Target, a DUF3124 domain-containing protein from Bradyrhizobium: MTAVPSEGLTASGAFYVPVYSSVSMSQGKLRADFSVTLSVHNASETRPLVLKRIAYFDTSGKMVENYLKSPVALKPFATVEVSIATTDTRGGTGANFVVDWAASGEIAEPAVEALMVGSVGAGHYAFISQGRPIRLTGKN

Starting design, a 78-residue minibinder: DKHKDRFEDFEDFDEEFYKKYESNKEFYRAMFEAFKEAIRQLQELAKQAKDPELRKELQELIRGIERQREKAMEKLFQ

The site was a largely hydrophobic stretch of target strands and adjoining loops. The binder's second helix ran past target Y16, P18, Y20 and F127, with R132 and R135 at one end, while its third helix covered target V23, M25, F34, V120 and Y125.

All structures and changes in binding were computed, and none was checked by measurement. Each round mutated the reference, meaning the best design up to that point.

## Round 1: positions 26 and 27

Changing E to S at position 26 and F to L at position 27 was predicted to weaken binding. In the starting binder, E26 formed a salt bridge with target R135, and F27 lay against target Y16. The variant could not be placed reliably, so the cost of losing either the charge or the aromatic ring remained unclear.

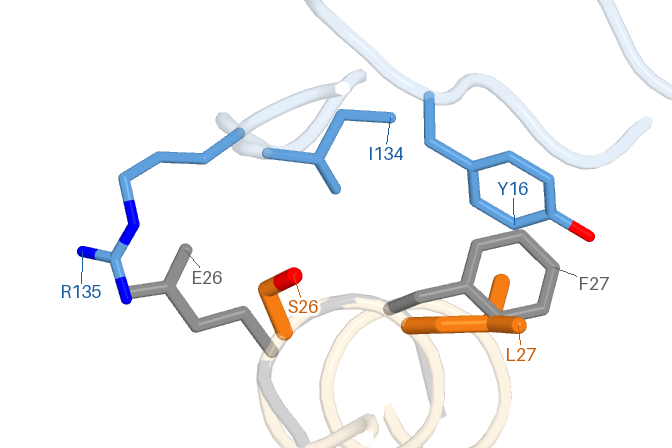
Binder E26S and F27L, overlaid on the earlier pose near target Y16, I134 and R135, with old side chains gray, new ones orange and target residues blue. Only one of the repeated predictions is pictured each time, with dashes for its possible hydrogen bonds; only those that persist from model to model count as bonds in the text.

## Round 2: positions 41 and 61

Q to E at position 41 with L to F at position 61 was a predicted step back, leaving no dependable pose. Binder Q41 had hydrogen-bonded to the backbone of target I128, and L61 had nestled among target V23, F34 and Y125. Glutamate lacks glutamine's hydrogen-bond donor, and phenylalanine may have been too bulky.

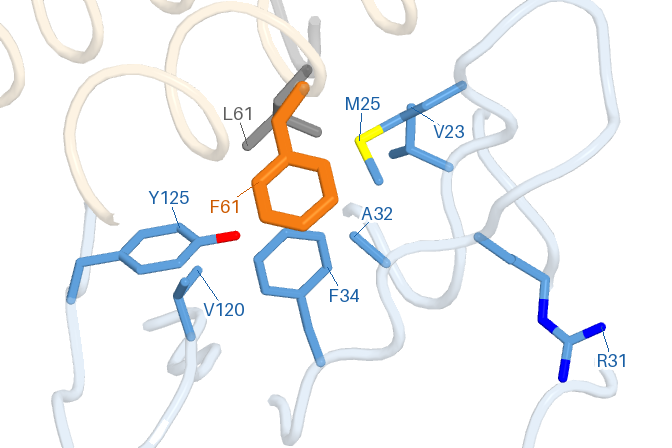
Binder L61F, overlaid on the earlier pose among target V23, M25, F34 and Y125.

## Round 3: positions 34 and 37

With A to G at position 34 and E to D at position 37, modelled binding rose sharply. Binder A34 had rested on target P18; now the backbone at G34 and F35 hydrogen-bonded to target Y20. Removing the methyl group plausibly let the helix approach more closely. Binder D37, like E37, only grazed target R132 at this stage. Both mutations were carried forward.

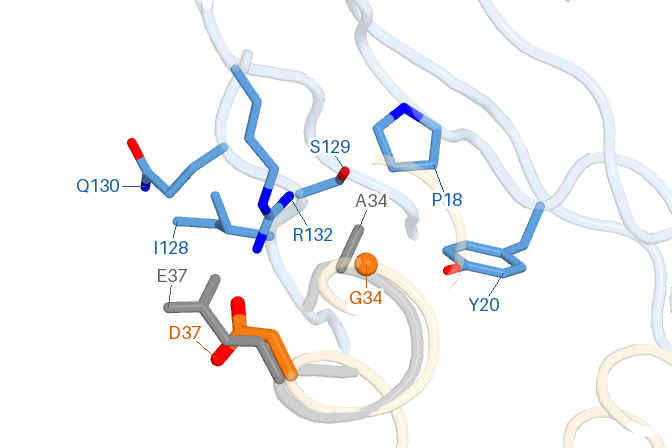
Binder A34G and E37D with target P18, Y20, I128 and R132.

## Round 4: positions 38 and 57

A to I at position 38 and E to I at position 57 made the binder inferior to the reference in the prediction. Binder I38 kept alanine's contacts with target Y20 and F127 and reached S129, but the bond from binder G34 to Y20 disappeared. The branched side chain may have propped the helix away. Binder I57 held target V120 but lost Y125.

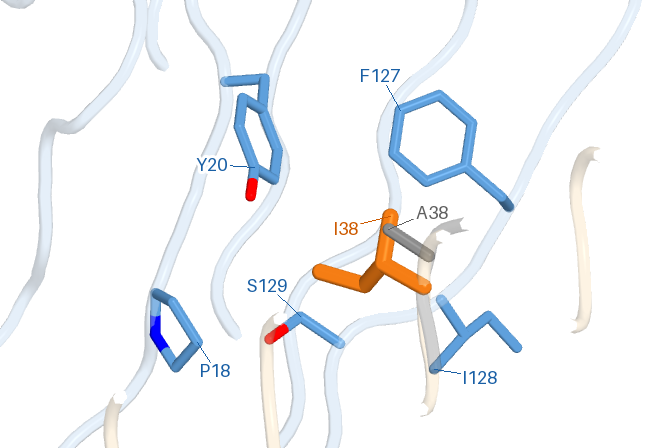
Binder A38I beside target Y20, F127 and S129.

## Round 5: positions 38 and 67

The variant with A to M at position 38 and R to S at position 67 had lower predicted affinity. Binder M38 added contacts with target P18 and S129, yet the backbone bonds from G34 and F35 to target Y20 were lost, suggesting that even a flexible side chain crowded this spot. Binder S67 gave up arginine's faint contact with target S24 and Q27.

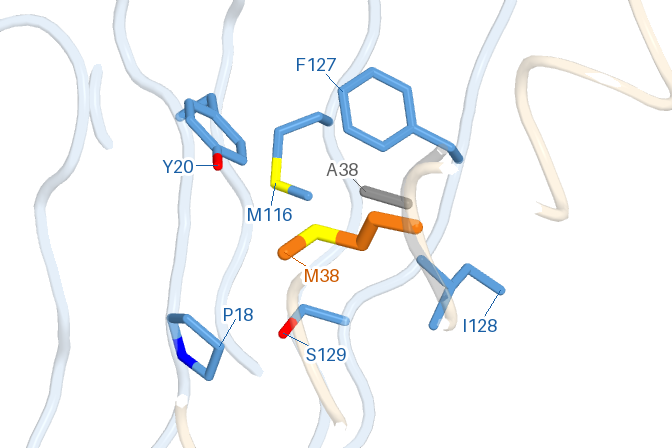
Binder A38M beside target P18, Y20, F127 and S129.

## Round 6: positions 26 and 54

When E to S at position 26 was combined with L to E at position 54, binding was expected to strengthen. Binder S26 still touched target I134 and bonded to the backbone of R135, so a long acidic side chain seemed unnecessary. Binder E54 surrendered leucine's packing on target V120 and Y125, while nearby E57 gained hydrogen bonds to the backbone of target A122 and G123.

This became the reference. Its tolerance of S26 made F27L the likelier liability in round 1, although the backgrounds differed.

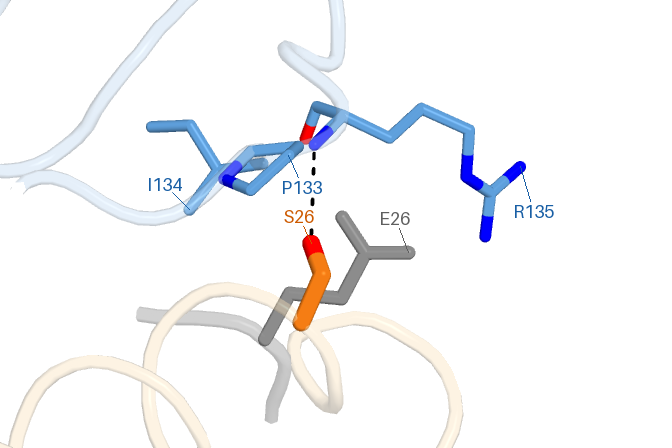
Binder E26S next to target P133, I134 and R135.

## Round 7: positions 23 and 38

S to D at position 23 with A to M at position 38 was a large predicted regression. Binder S23 had only brushed target T137, whereas D23 formed a salt bridge with target R135. However, M38 again came with loss of the binder's backbone bonds to target Y20, which the new charge pair apparently could not offset.

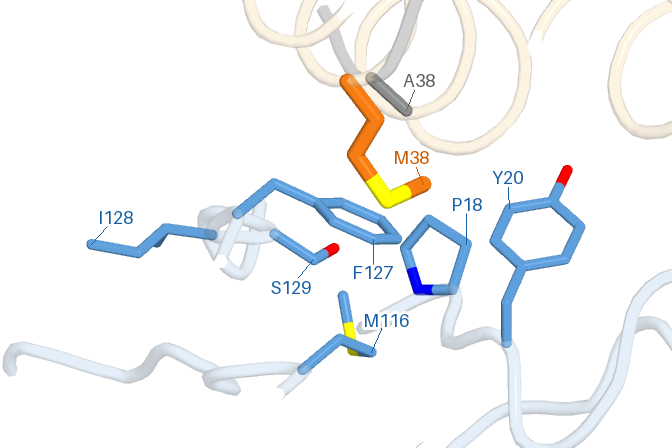
Binder A38M with target P18, Y20, M116 and F127.

## Round 8: positions 41 and 64

Modelled binding fell steeply after Q to W at position 41 and G to Q at position 64, and no trustworthy pose emerged. Tryptophan may have been unable to reproduce the bond from binder Q41 to target I128. Binder G64 had skimmed target V23, S24 and T93, where a side chain might also have lacked room.

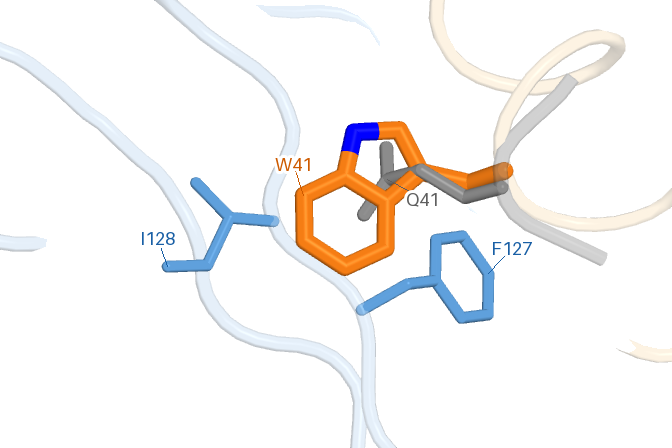
Binder Q41W beside target F127 and I128.

## Round 9: positions 38 and 61

A to F at position 38 and L to S at position 61 left a binder predicted to be far inferior, with no reliable placement. Binder F38 put a ring where alanine had fitted against target Y20 and F127. Small, polar S61 probably could not replace leucine's hydrophobic cover of target V23, M25 and F34.

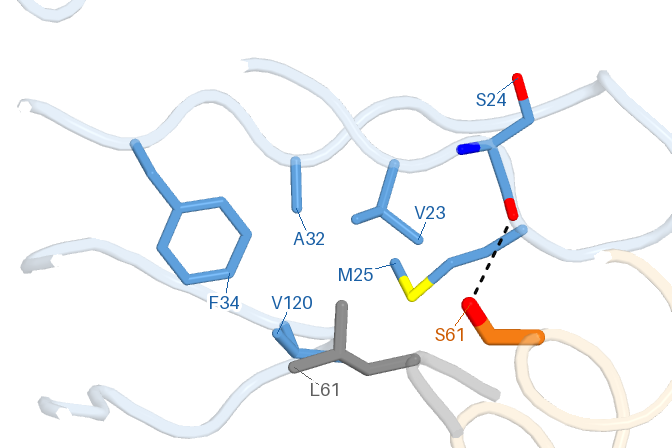
Binder L61S among target V23, M25, F34 and V120.

## Round 10: positions 60 and 75

Predicted affinity was similar after E to K at position 60 and K to R at position 75. Binder K60 leaned on target M25, which glutamate had hardly reached, and position 75 remained peripheral. Binder E57 lost its hydrogen bonds to target A122, G123 and Y125, while binder E54 gained one to Y125, perhaps an even trade. The reference stood.

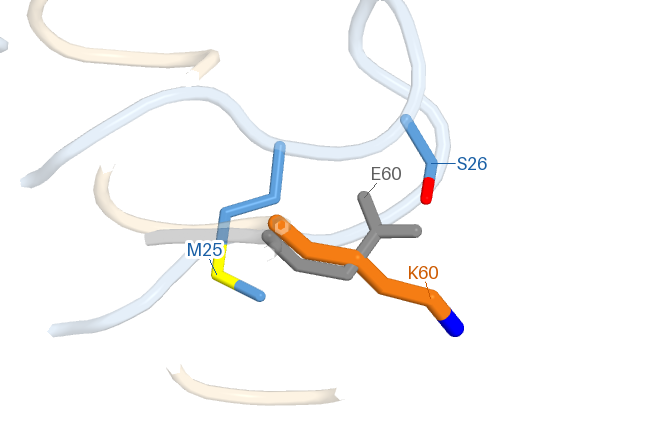
Binder E60K near target M25 and S26.

## Round 11: positions 41 and 58

Applying Q to I at position 41 and L to Y at position 58 was expected to weaken binding greatly, and the pose became uncertain. Isoleucine's side chain could not hydrogen-bond to target I128 as binder Q41 had. Tyrosine also added bulk where binder L58 had met target Y125, so either mutation could have been responsible.

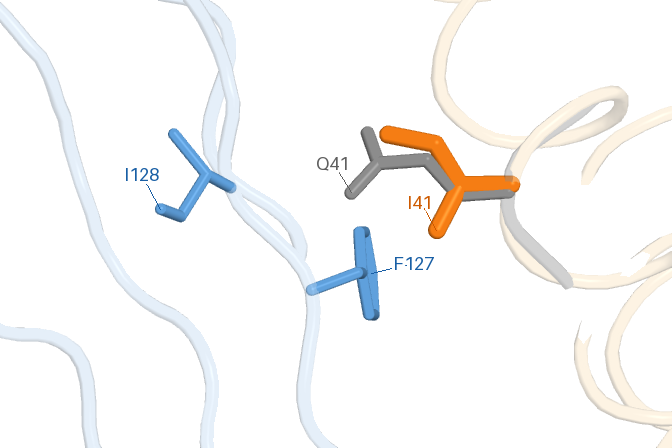
Binder Q41I beside target F127 and I128.

## Round 12: positions 26 and 42

S to Q at position 26 with L to W at position 42 was a computed setback. Binder Q26 kept the backbone bond to target R135, and W42 spread beyond leucine's partner, target F127, onto F34, V120 and Y125. Meanwhile, binder D37 lost a salt bridge with target R132, and E57 left target V120 and G121. The larger ring may have gained its contacts by displacing others.

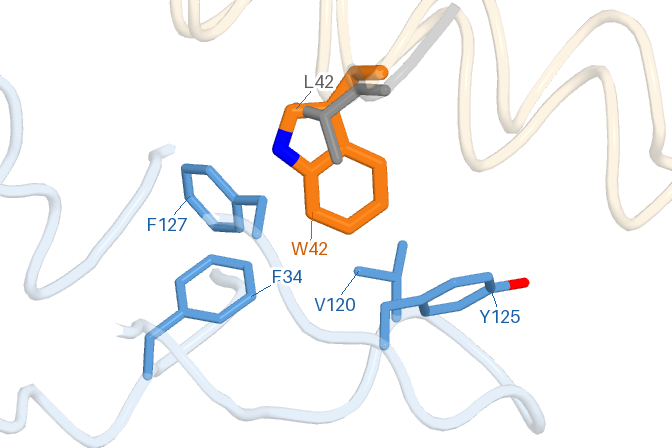
Binder L42W among target F34, V120, Y125 and F127.

## Round 13: positions 57 and 60

According to the model, E to D at position 57 and E to Q at position 60 raised affinity. The shorter binder D57 kept contact with target V120 but lost the hydrogen bonds to A122, G123 and Y125. Neutral Q60 stayed at the fringe, near target M25, S26 and now L30. These contacts did not explain the gain. Both mutations entered the reference.

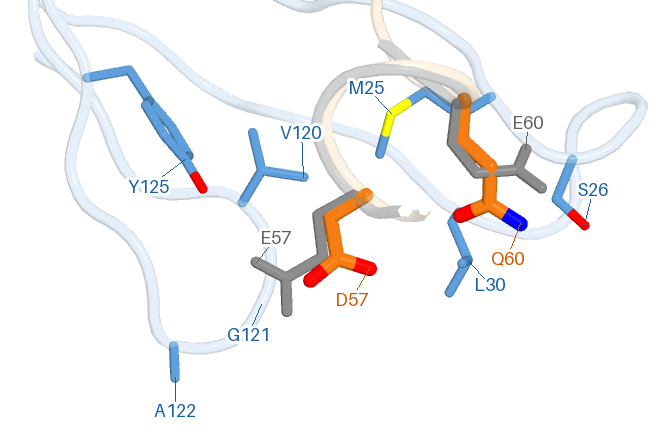
Binder E57D and E60Q with target M25, S26, L30, V120 and Y125.

## Round 14: positions 26 and 38

S to Y at position 26 and A to W at position 38 put predicted binding far below the reference, without a credible pose. Tyrosine replaced the small binder S26 beside target I134 and R135. Tryptophan was the stronger suspect, since every earlier enlargement of binder A38, against target Y20 and F127, had accompanied a decline.

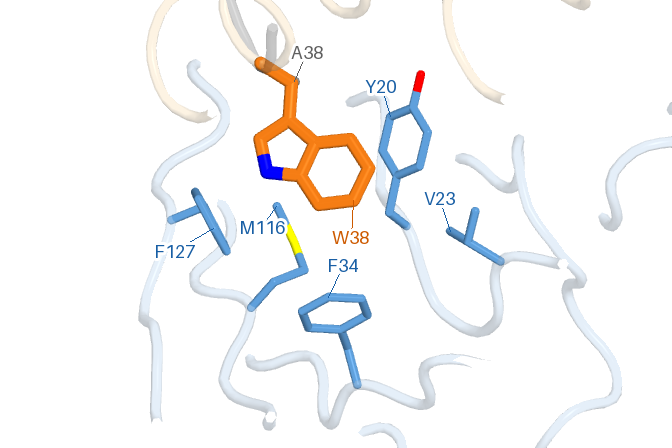
Binder A38W with target Y20, V23, F34 and F127.

## Round 15: positions 31 and 60

The variant with M to I at position 31 and Q to E at position 60 had much lower computed affinity. Binder I31 still met target Y16, and the restored E60 gained a hydrogen bond to target S26, so the contacts offered no clear cause. Isoleucine's branching may have fitted less well, but the returning negative charge could also have contributed.

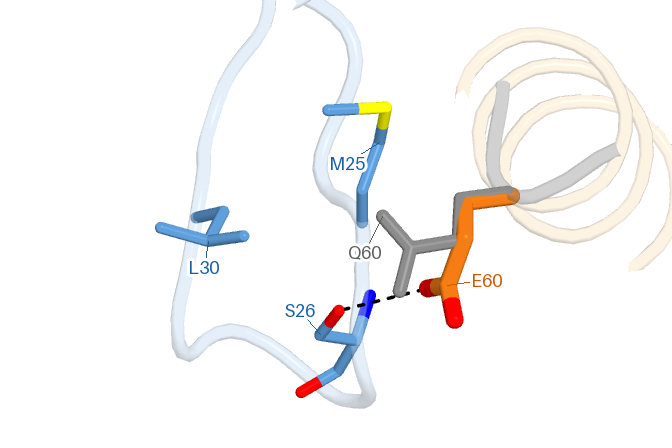
Binder Q60E near target M25, S26 and L30.

## Round 16: positions 65 and 68

With I to Y at position 65 and Q to N at position 68, binding was predicted to weaken. Binder Y65 retained target Y20 but lost V23, and the shorter N68 scarcely reached target T93. The binder shifted, possibly to accommodate the ring. It formed new contacts elsewhere but broke the links from its S26 to target I134 and R135 and from its D37 to target R132.

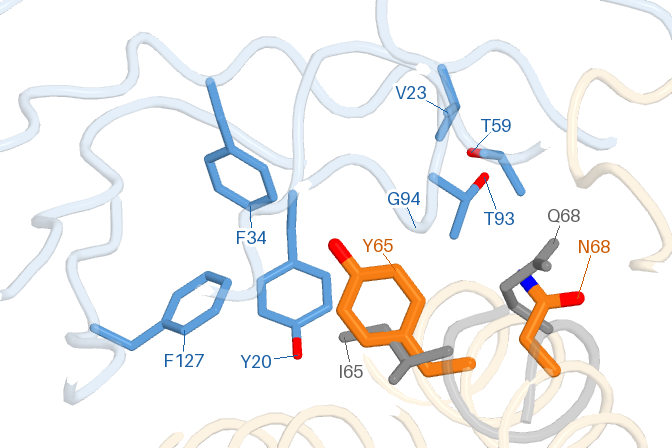
Binder I65Y and Q68N with target Y20, V23 and T93.

## Round 17: positions 54 and 67

E to Y at position 54 with R to I at position 67 brought a large predicted loss. Binder Y54 lay against target G123 and Y125, exchanging glutamate's hydrogen bond to Y125 for one to the backbone of H124. Binder I67 lost arginine's glancing contact with target Q27. Such modest changes did not account for the size of the drop.

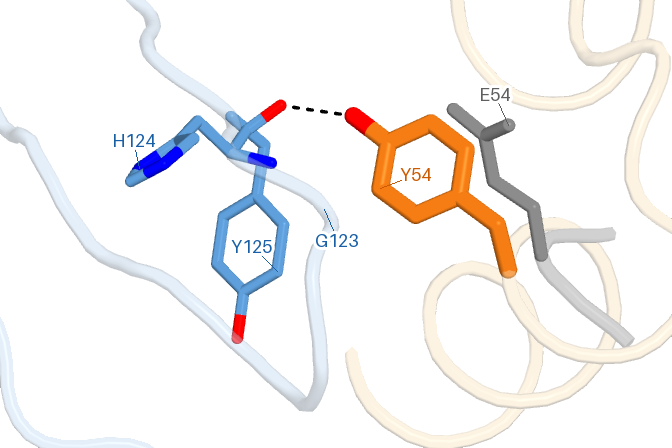
Binder E54Y beside target G123, H124 and Y125.

## What the predictions favored

The best design came from round 13: DKHKDRFEDFEDFDEEFYKKYESNKSFYRAMFEGFKDAIRQLQELAKQAKDPEERKDLQQLIRGIERQREKAMEKLFQ

It carried E26S, A34G, E37D, L54E, E57D and E60Q, and was predicted to bind far better than the start, in a confidently modelled pose. Because mutations arrived in pairs, their individual contributions remained inferences.

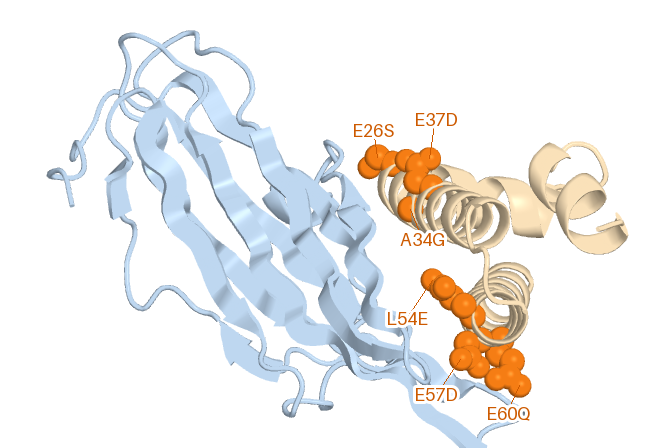
The final complex, with the target pale blue, the binder pale orange and side chains that differ from the start as orange spheres.

Above all, the predictions favored a close approach to target Y20, with glycine at binder position 34 and alanine at 38. They also favored glutamine at 41, bonded to the backbone of target I128: every variant replacing it lost a reliable pose.

The modelled hydrophobic interface relied on binder F27 and M31 against target Y16, F35 against Y20, and medium-sized aliphatic side chains at 42, 45, 58, 61 and 65 over target F127, Y125, F34 and V23. The edges suited polar binder residues: serine at 26 by the backbone of target R135, aspartate at 37 paired with R132, glutamate at 54 by Y125, aspartate at 57 by V120, and glutamine at 60.

The predictions argued against anything larger than alanine at binder position 38, against aromatic rings in place of those aliphatic residues, and against shrinking L61. Extra contacts were a poor bargain when they came with loss of the backbone bonds to target Y20 or the salt bridge to target R132.